# Side-chain recognition between a minibinder and a LysR-family regulator

An arginine on a loop of the target, a LysR-family transcriptional regulator from Marinomonas, offered a long, positively charged side chain to an 83-residue minibinder. Beside it lay a largely polar, helical surface that also carried a phenylalanine and a proline.

Target sequence: MLNTQHLMTYKALVETGSFTQTAKQLGLTQPAISQHIQKLEKELGESLLIRHGRRIELTPAGQVLLKHIDQLEVCYRDFMTSWERVAEHAH

Starting binder: PSRENRSPDQLEAVEDAESLAADIERVLNGGDAGGGVTREEIFSPEIIDWLLSLINDLLADVPEDEEATQALRDVKAKLEALQ

The predicted pose of the binder on its target:
């Protein structure tokens, strides 16, 4: 089962194109980012990224994931926002 | 050429090397890797191989006489010793 934190790490990495910037943005180390990506790749059975030196490029599988993750993110974010309102009123 | 004549790409490569070396050193010295990742997960053979591959790619891009280059070589050796 795919982890939502790992999906958000993947999206951030693709958006910045940089392990360094993603680490700064998310408050993680680069080894931790690498582990999040490898956990996704292991679960999916496909490589998501190719490195060209310091740059990254999406594999075909990585492009498929990114396209669907945008839709999943919107849905998940909407739910979490709504749920925060429930939690505030349930006190 | 002076540091003022470095391209943005060269400056980025040096910064990336410095950042990666610092992150690896922090985790090697017992620091928190973050993101719910355990020390055992960071030092798995798969992650070490991945980090070594990234280090080697960065070493191809940074000048040999940069401090970042020596920092990368130092963490590379430490990771190889863990294998």

That arginine, Arg54, paired with the binder's Asp9, Glu12, Asp16 and Asp61. The binder's first helix also crossed target Thr20 and Gln30, its second reached Pro31, Gln35 and Lys39, and its third ran past Phe19, Ser34, Gln38 and Arg51. All structures and binding outcomes described here were computed, not measured. Each mutant was compared with its parent, the best design at that point.

## 1. A33I

A33I was predicted to be neutral and was not kept. In a binder loop, Ala33 had hydrogen-bonded through its backbone to target Thr29. Isoleucine lost those bonds and only grazed target Thr29 and Ala32, which suggested that this loop attachment was dispensable.

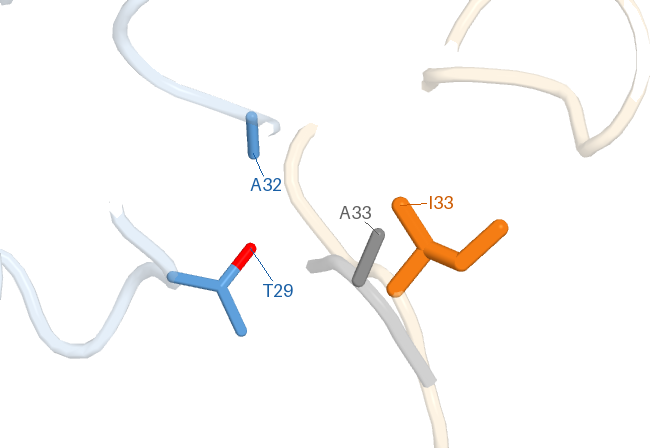
A33I beside target Thr29 and Ala32, with the old side chain in gray, the new one in orange and target residues in blue. Here and below, any dashes link polar atoms that lie close in one sampled model; the text goes by what most predictions agree on, which may be fewer bonds.

## 2. A13D+D16W

A13D+D16W scored level with the parent, which was retained. In the first helix, Trp16 gave up aspartate's hydrogen bond to target Thr20 and salt bridge to Arg54, instead lying against target Phe19 and Arg54 and bonding to Gln30. Binder Asp13 added a salt bridge to target Arg54, while binder Trp50 lost contact with target Arg51. Gains and losses may have cancelled.

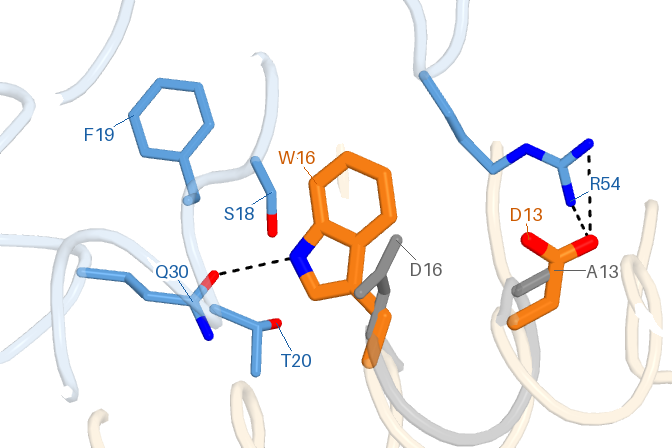
A13D+D16W with target Phe19, Thr20, Gln30 and Arg54.

## 3. E41D

E41D left predicted binding essentially unchanged and was set aside. The shorter acid in the second helix still touched target Gln35 but no longer paired with Lys39, so that salt bridge apparently contributed little in this parent.

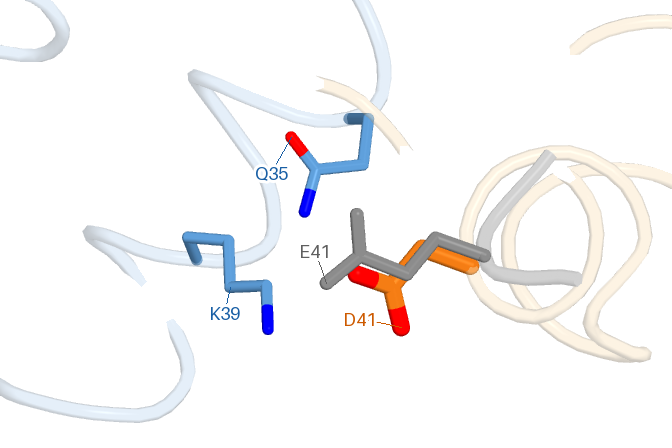
E41D with target Gln35 and Lys39.

## 4. E12Y

E12Y was predicted to impair binding and was dropped. Glu12, in the first helix, had formed a salt bridge with target Arg54, whereas tyrosine found no lasting partner. Binder Asp9 also lost its bridge to that arginine, and the combined loss may explain the decline.

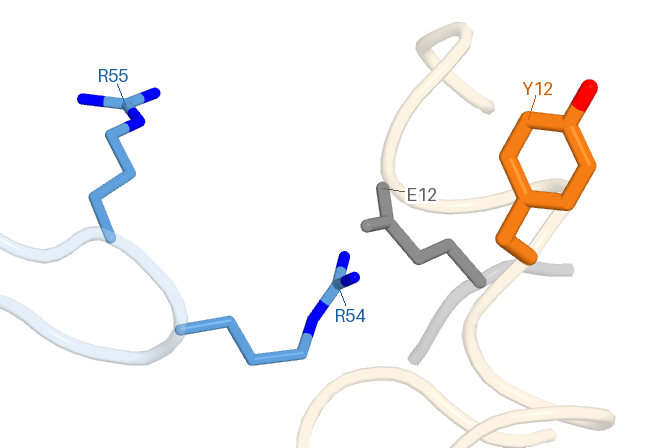
E12Y with target Arg54 and Arg55.

## 5. L54M

L54M scored above the parent and replaced it. In the binder's third helix, Leu54 had rested against target Arg51. Methionine kept that contact and also reached target Phe19, probably because its longer, flexible side chain could settle against the aromatic ring.

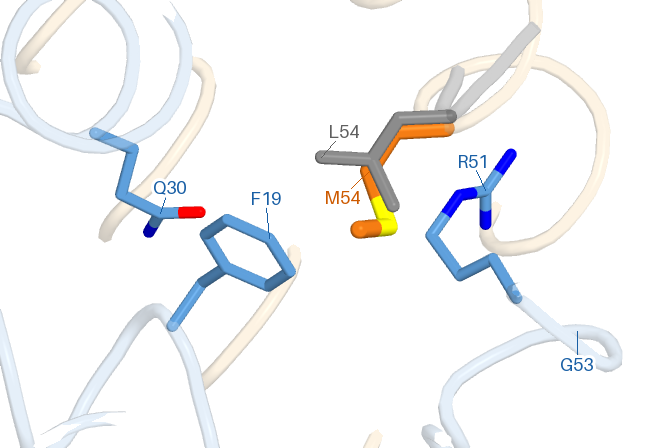
L54M with target Phe19, Gln30, Arg51 and Gly53.

## 6. L20T+E46Y

L20T+E46Y was predicted to be strongly deleterious and was discarded. Binder Thr20 kept leucine's contact with target Gln30 and added a hydrogen bond, while binder Ser19 lost its own bond to that glutamine. In the third helix, Tyr46 met target Gln38 more fully than glutamate had. Binder Ile24 also gained contact with target Pro31, and binder Trp50 a hydrogen bond to target Ser34. These changes, mostly gains, did not explain the fall.

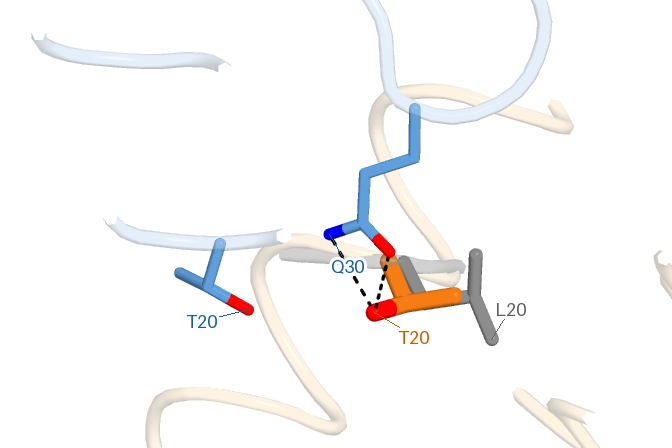
L20T with target Thr20 and Gln30.

## 7. D16H

With D16H, predicted binding stayed about the same, and the parent stood. Histidine exchanged the first-helix aspartate's bonds to target Thr20 and Arg54 for contact with Phe19 and a hydrogen bond to Gln30. As with tryptophan, a ring seemed able to compensate by finding other partners.

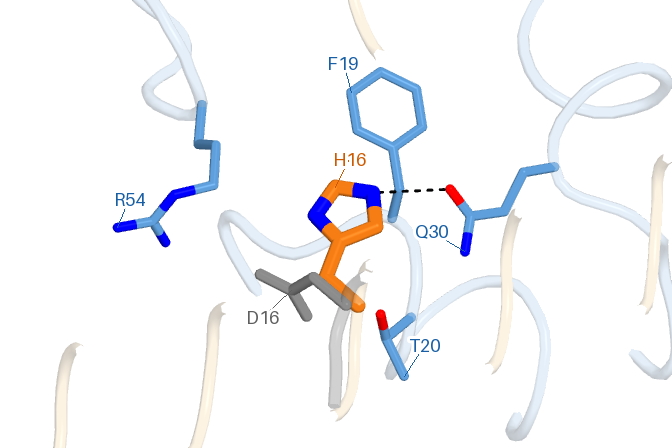
D16H with target Phe19, Thr20, Gln30 and Arg54.

## 8. V27N+G35H

V27N+G35H was predicted to be neutral and was not carried forward. Asn27, in the first helix, preserved valine's contact with target Thr29 and added a hydrogen bond. In the binder loop, His35 lost glycine's backbone bond to target His36, and Ala33 released target Thr29, again suggesting that the loop's bonds were expendable. Binder Asp9 also lost its bridge to target Arg54.

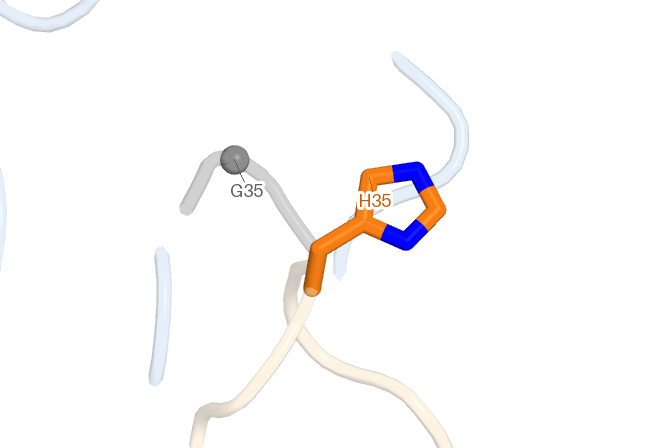
G35H, with the old binder superposed on the new pose and no target residue near enough to draw.

## 9. M54E

M54E scored far below the parent, so methionine stayed. Glutamate still lay against target Arg51 but formed no salt bridge with it and lost Phe19. Binder Glu41 also stopped packing against target Gln35. A carboxylate is costly to strip of water and probably suited the space beside an aromatic ring poorly.

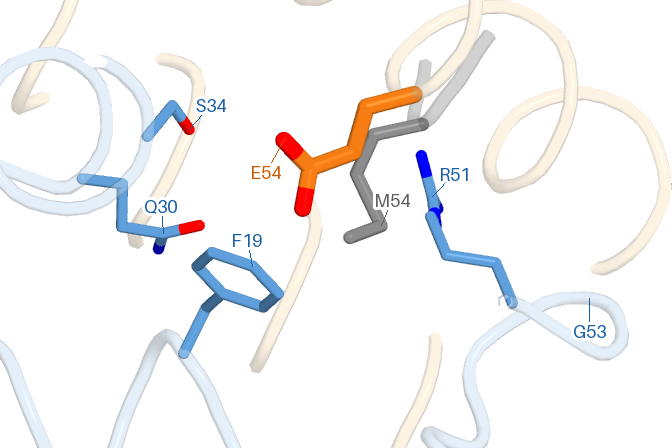
M54E with target Phe19, Ser34 and Arg51.

## 10. F43W+W50M

F43W+W50M was predicted to improve binding and became the parent. In the second helix, Trp43 brushed target Pro31, where phenylalanine had made no persistent contact. In the third, Met50 kept tryptophan's contacts with target Phe19 and Ser34 but not Arg51. Binder Glu12 lost its bridge to target Arg54, and binder Glu41 its packing against target Gln35. The contacts offered no clear reason for the gain, and neither mutation could be credited alone.

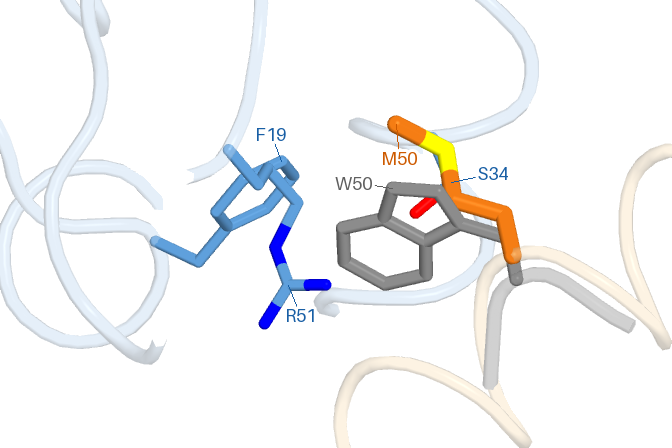
W50M with target Phe19, Ser34 and Arg51.

## 11. I42A

I42A was predicted to be deleterious and was rejected. Ile42, in the second helix, had sat against target Pro31, which alanine scarcely reached. Closer packing of binder Trp43 on that proline and of binder Glu41 on target Gln35 apparently could not replace the branched hydrocarbon.

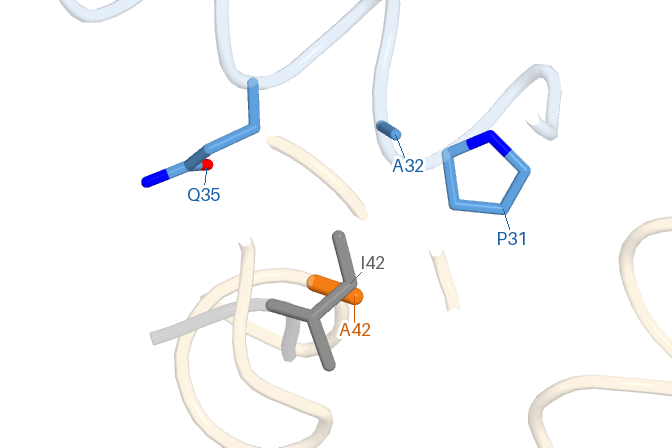
I42A with target Pro31, Ala32 and Gln35.

## 12. V27A

The V27A mutant scored below the parent and was not kept. Binder Val27 had leaned on target Thr29, whereas alanine only skimmed Thr29 and Pro31. Since asparagine had been tolerated in a double mutant, reach may have mattered more here than hydrophobicity.

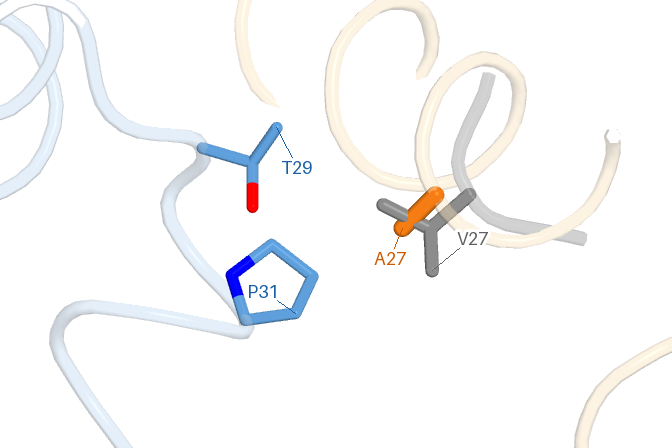
V27A with target Thr29 and Pro31.

## 13. D16P+M54R

D16P+M54R was predicted to impair binding severely and was discarded. The complex could not be modelled reliably, leaving unknown what replaced the bonds from binder Asp16 to target Thr20 and Arg54, or the packing of binder Met54 against target Phe19 and Arg51. Proline may have distorted the first helix, and the new arginine may have repelled target Arg51.

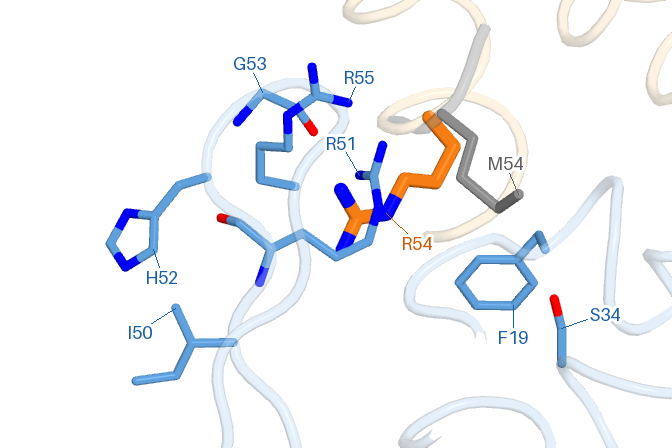
M54R overlaid on the parent's pose, near target Phe19, Ser34 and Arg51.

## 14. D16N+E41D

D16N+E41D scored below the parent, which remained in place. Binder Asn16 kept the hydrogen bond to target Thr20 but lost the salt bridge to Arg54, from which binder Asp9 and Leu58 also lost a bridge and packing, respectively. Binder Asp41 still paired with target Lys39 but no longer bonded to Gln35. Unlike the rings tried at position 16, asparagine gained no contact with target Phe19, a possible cause that this double mutant could not isolate.

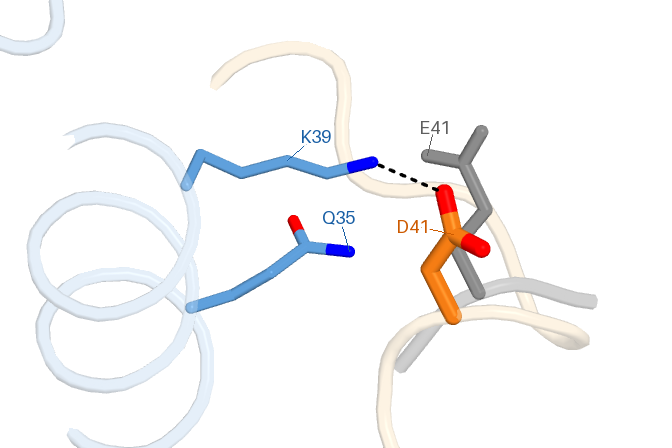
E41D alongside target Gln35 and Lys39.

## 15. S19N+I24D

For S19N+I24D the prediction was strongly deleterious, and neither mutation was retained. In the parent's first helix, Ser19 had hydrogen-bonded to target Gln30 and Ile24 had lightly touched target Pro31. No dependable binding arrangement emerged for the mutant. A charge in place of isoleucine may have disturbed the binder's own packing.

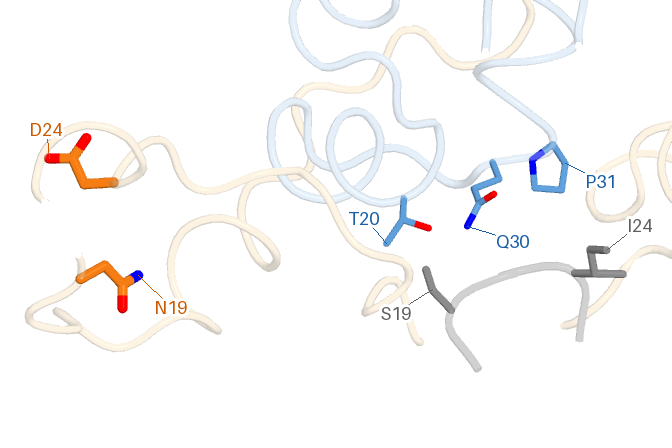
S19N+I24D overlaid on the parent's pose, with target Thr20, Gln30 and Pro31.

## 16. I47N

I47N was predicted to be beneficial and was carried forward. In the third helix, Ile47 had lain against target Ser34, Gln35 and Gln38. Asparagine preserved those contacts and hydrogen-bonded to target Ser34, Gln38 and the backbone of Pro31 and Gln35. An amide, both donor and acceptor, probably matched this polar patch better than a hydrocarbon. Binder Met50 also shifted from target Ser34 to Arg51, and binder Glu41 settled against target Gln35 and Lys39.

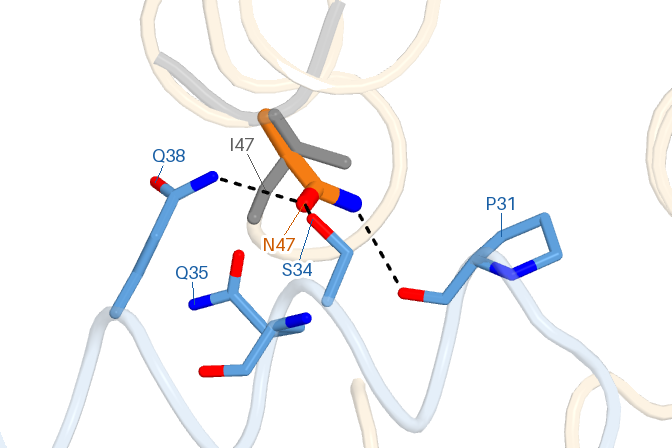
I47N with target Pro31, Ser34, Gln35 and Gln38.

## 17. D23M

D23M was predicted to impair binding and was dropped. Asp23, in the first helix, had touched target Thr29 and hydrogen-bonded to the backbone of Gln30. Methionine touched both residues but lost that bond, a likely cost, and binder Glu15 lost its salt bridge to target Lys24.

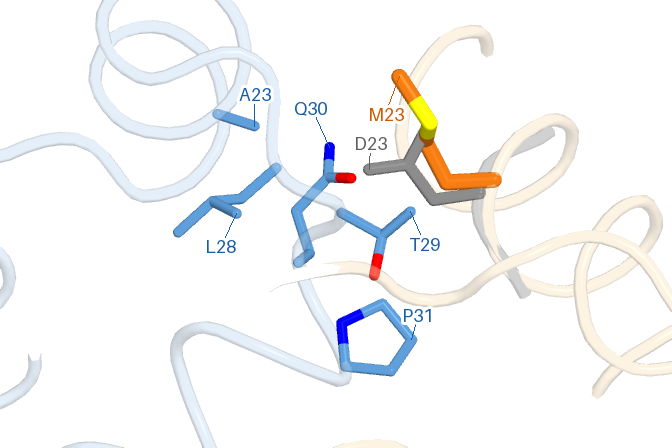
D23M with target Thr29, Gln30 and Pro31.

## What the target wants from a binder

The best design was mutant 16, which carried F43W+I47N+W50M+L54M and scored far above the start, with a confidently predicted interface.

Final binder: PSRENRSPDQLEAVEDAESLAADIERVLNGGDAGGGVTREEIWSPENIDMLLSMINDLLADVPEDEEATQALRDVKAKLEALQ

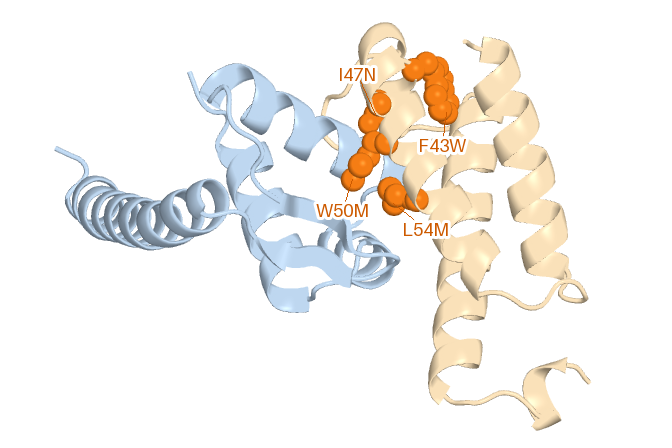
The final complex, with the target in pale blue, the binder in pale orange and the side chains that differ from the start as orange spheres.

In the binder's third helix, the predictions favored a flexible, nonpolar methionine at position 54 against target Phe19 and Arg51, and a small amide at 47 among target Ser34, Gln35 and Gln38. Binder Trp43 and Met50 were favored as a pair. The predictions also preferred a bulky hydrophobic residue at binder position 42 over target Pro31, enough side chain at 27 to reach target Thr29, and an acceptor such as aspartate at 23 for the backbone of target Gln30. Acids around target Arg54 were generally worth keeping, although histidine could stand in at binder position 16.

The changes to avoid were charge at binder position 54, truncation to alanine at 27 or 42, tyrosine at 12 and methionine at 23. L20T+E46Y, D16P+M54R, D16N+E41D and S19N+I24D were disfavored as pairs, with the blame unresolved. The binder's loop positions 33 and 35 tolerated the mutations tried, without predicted gain.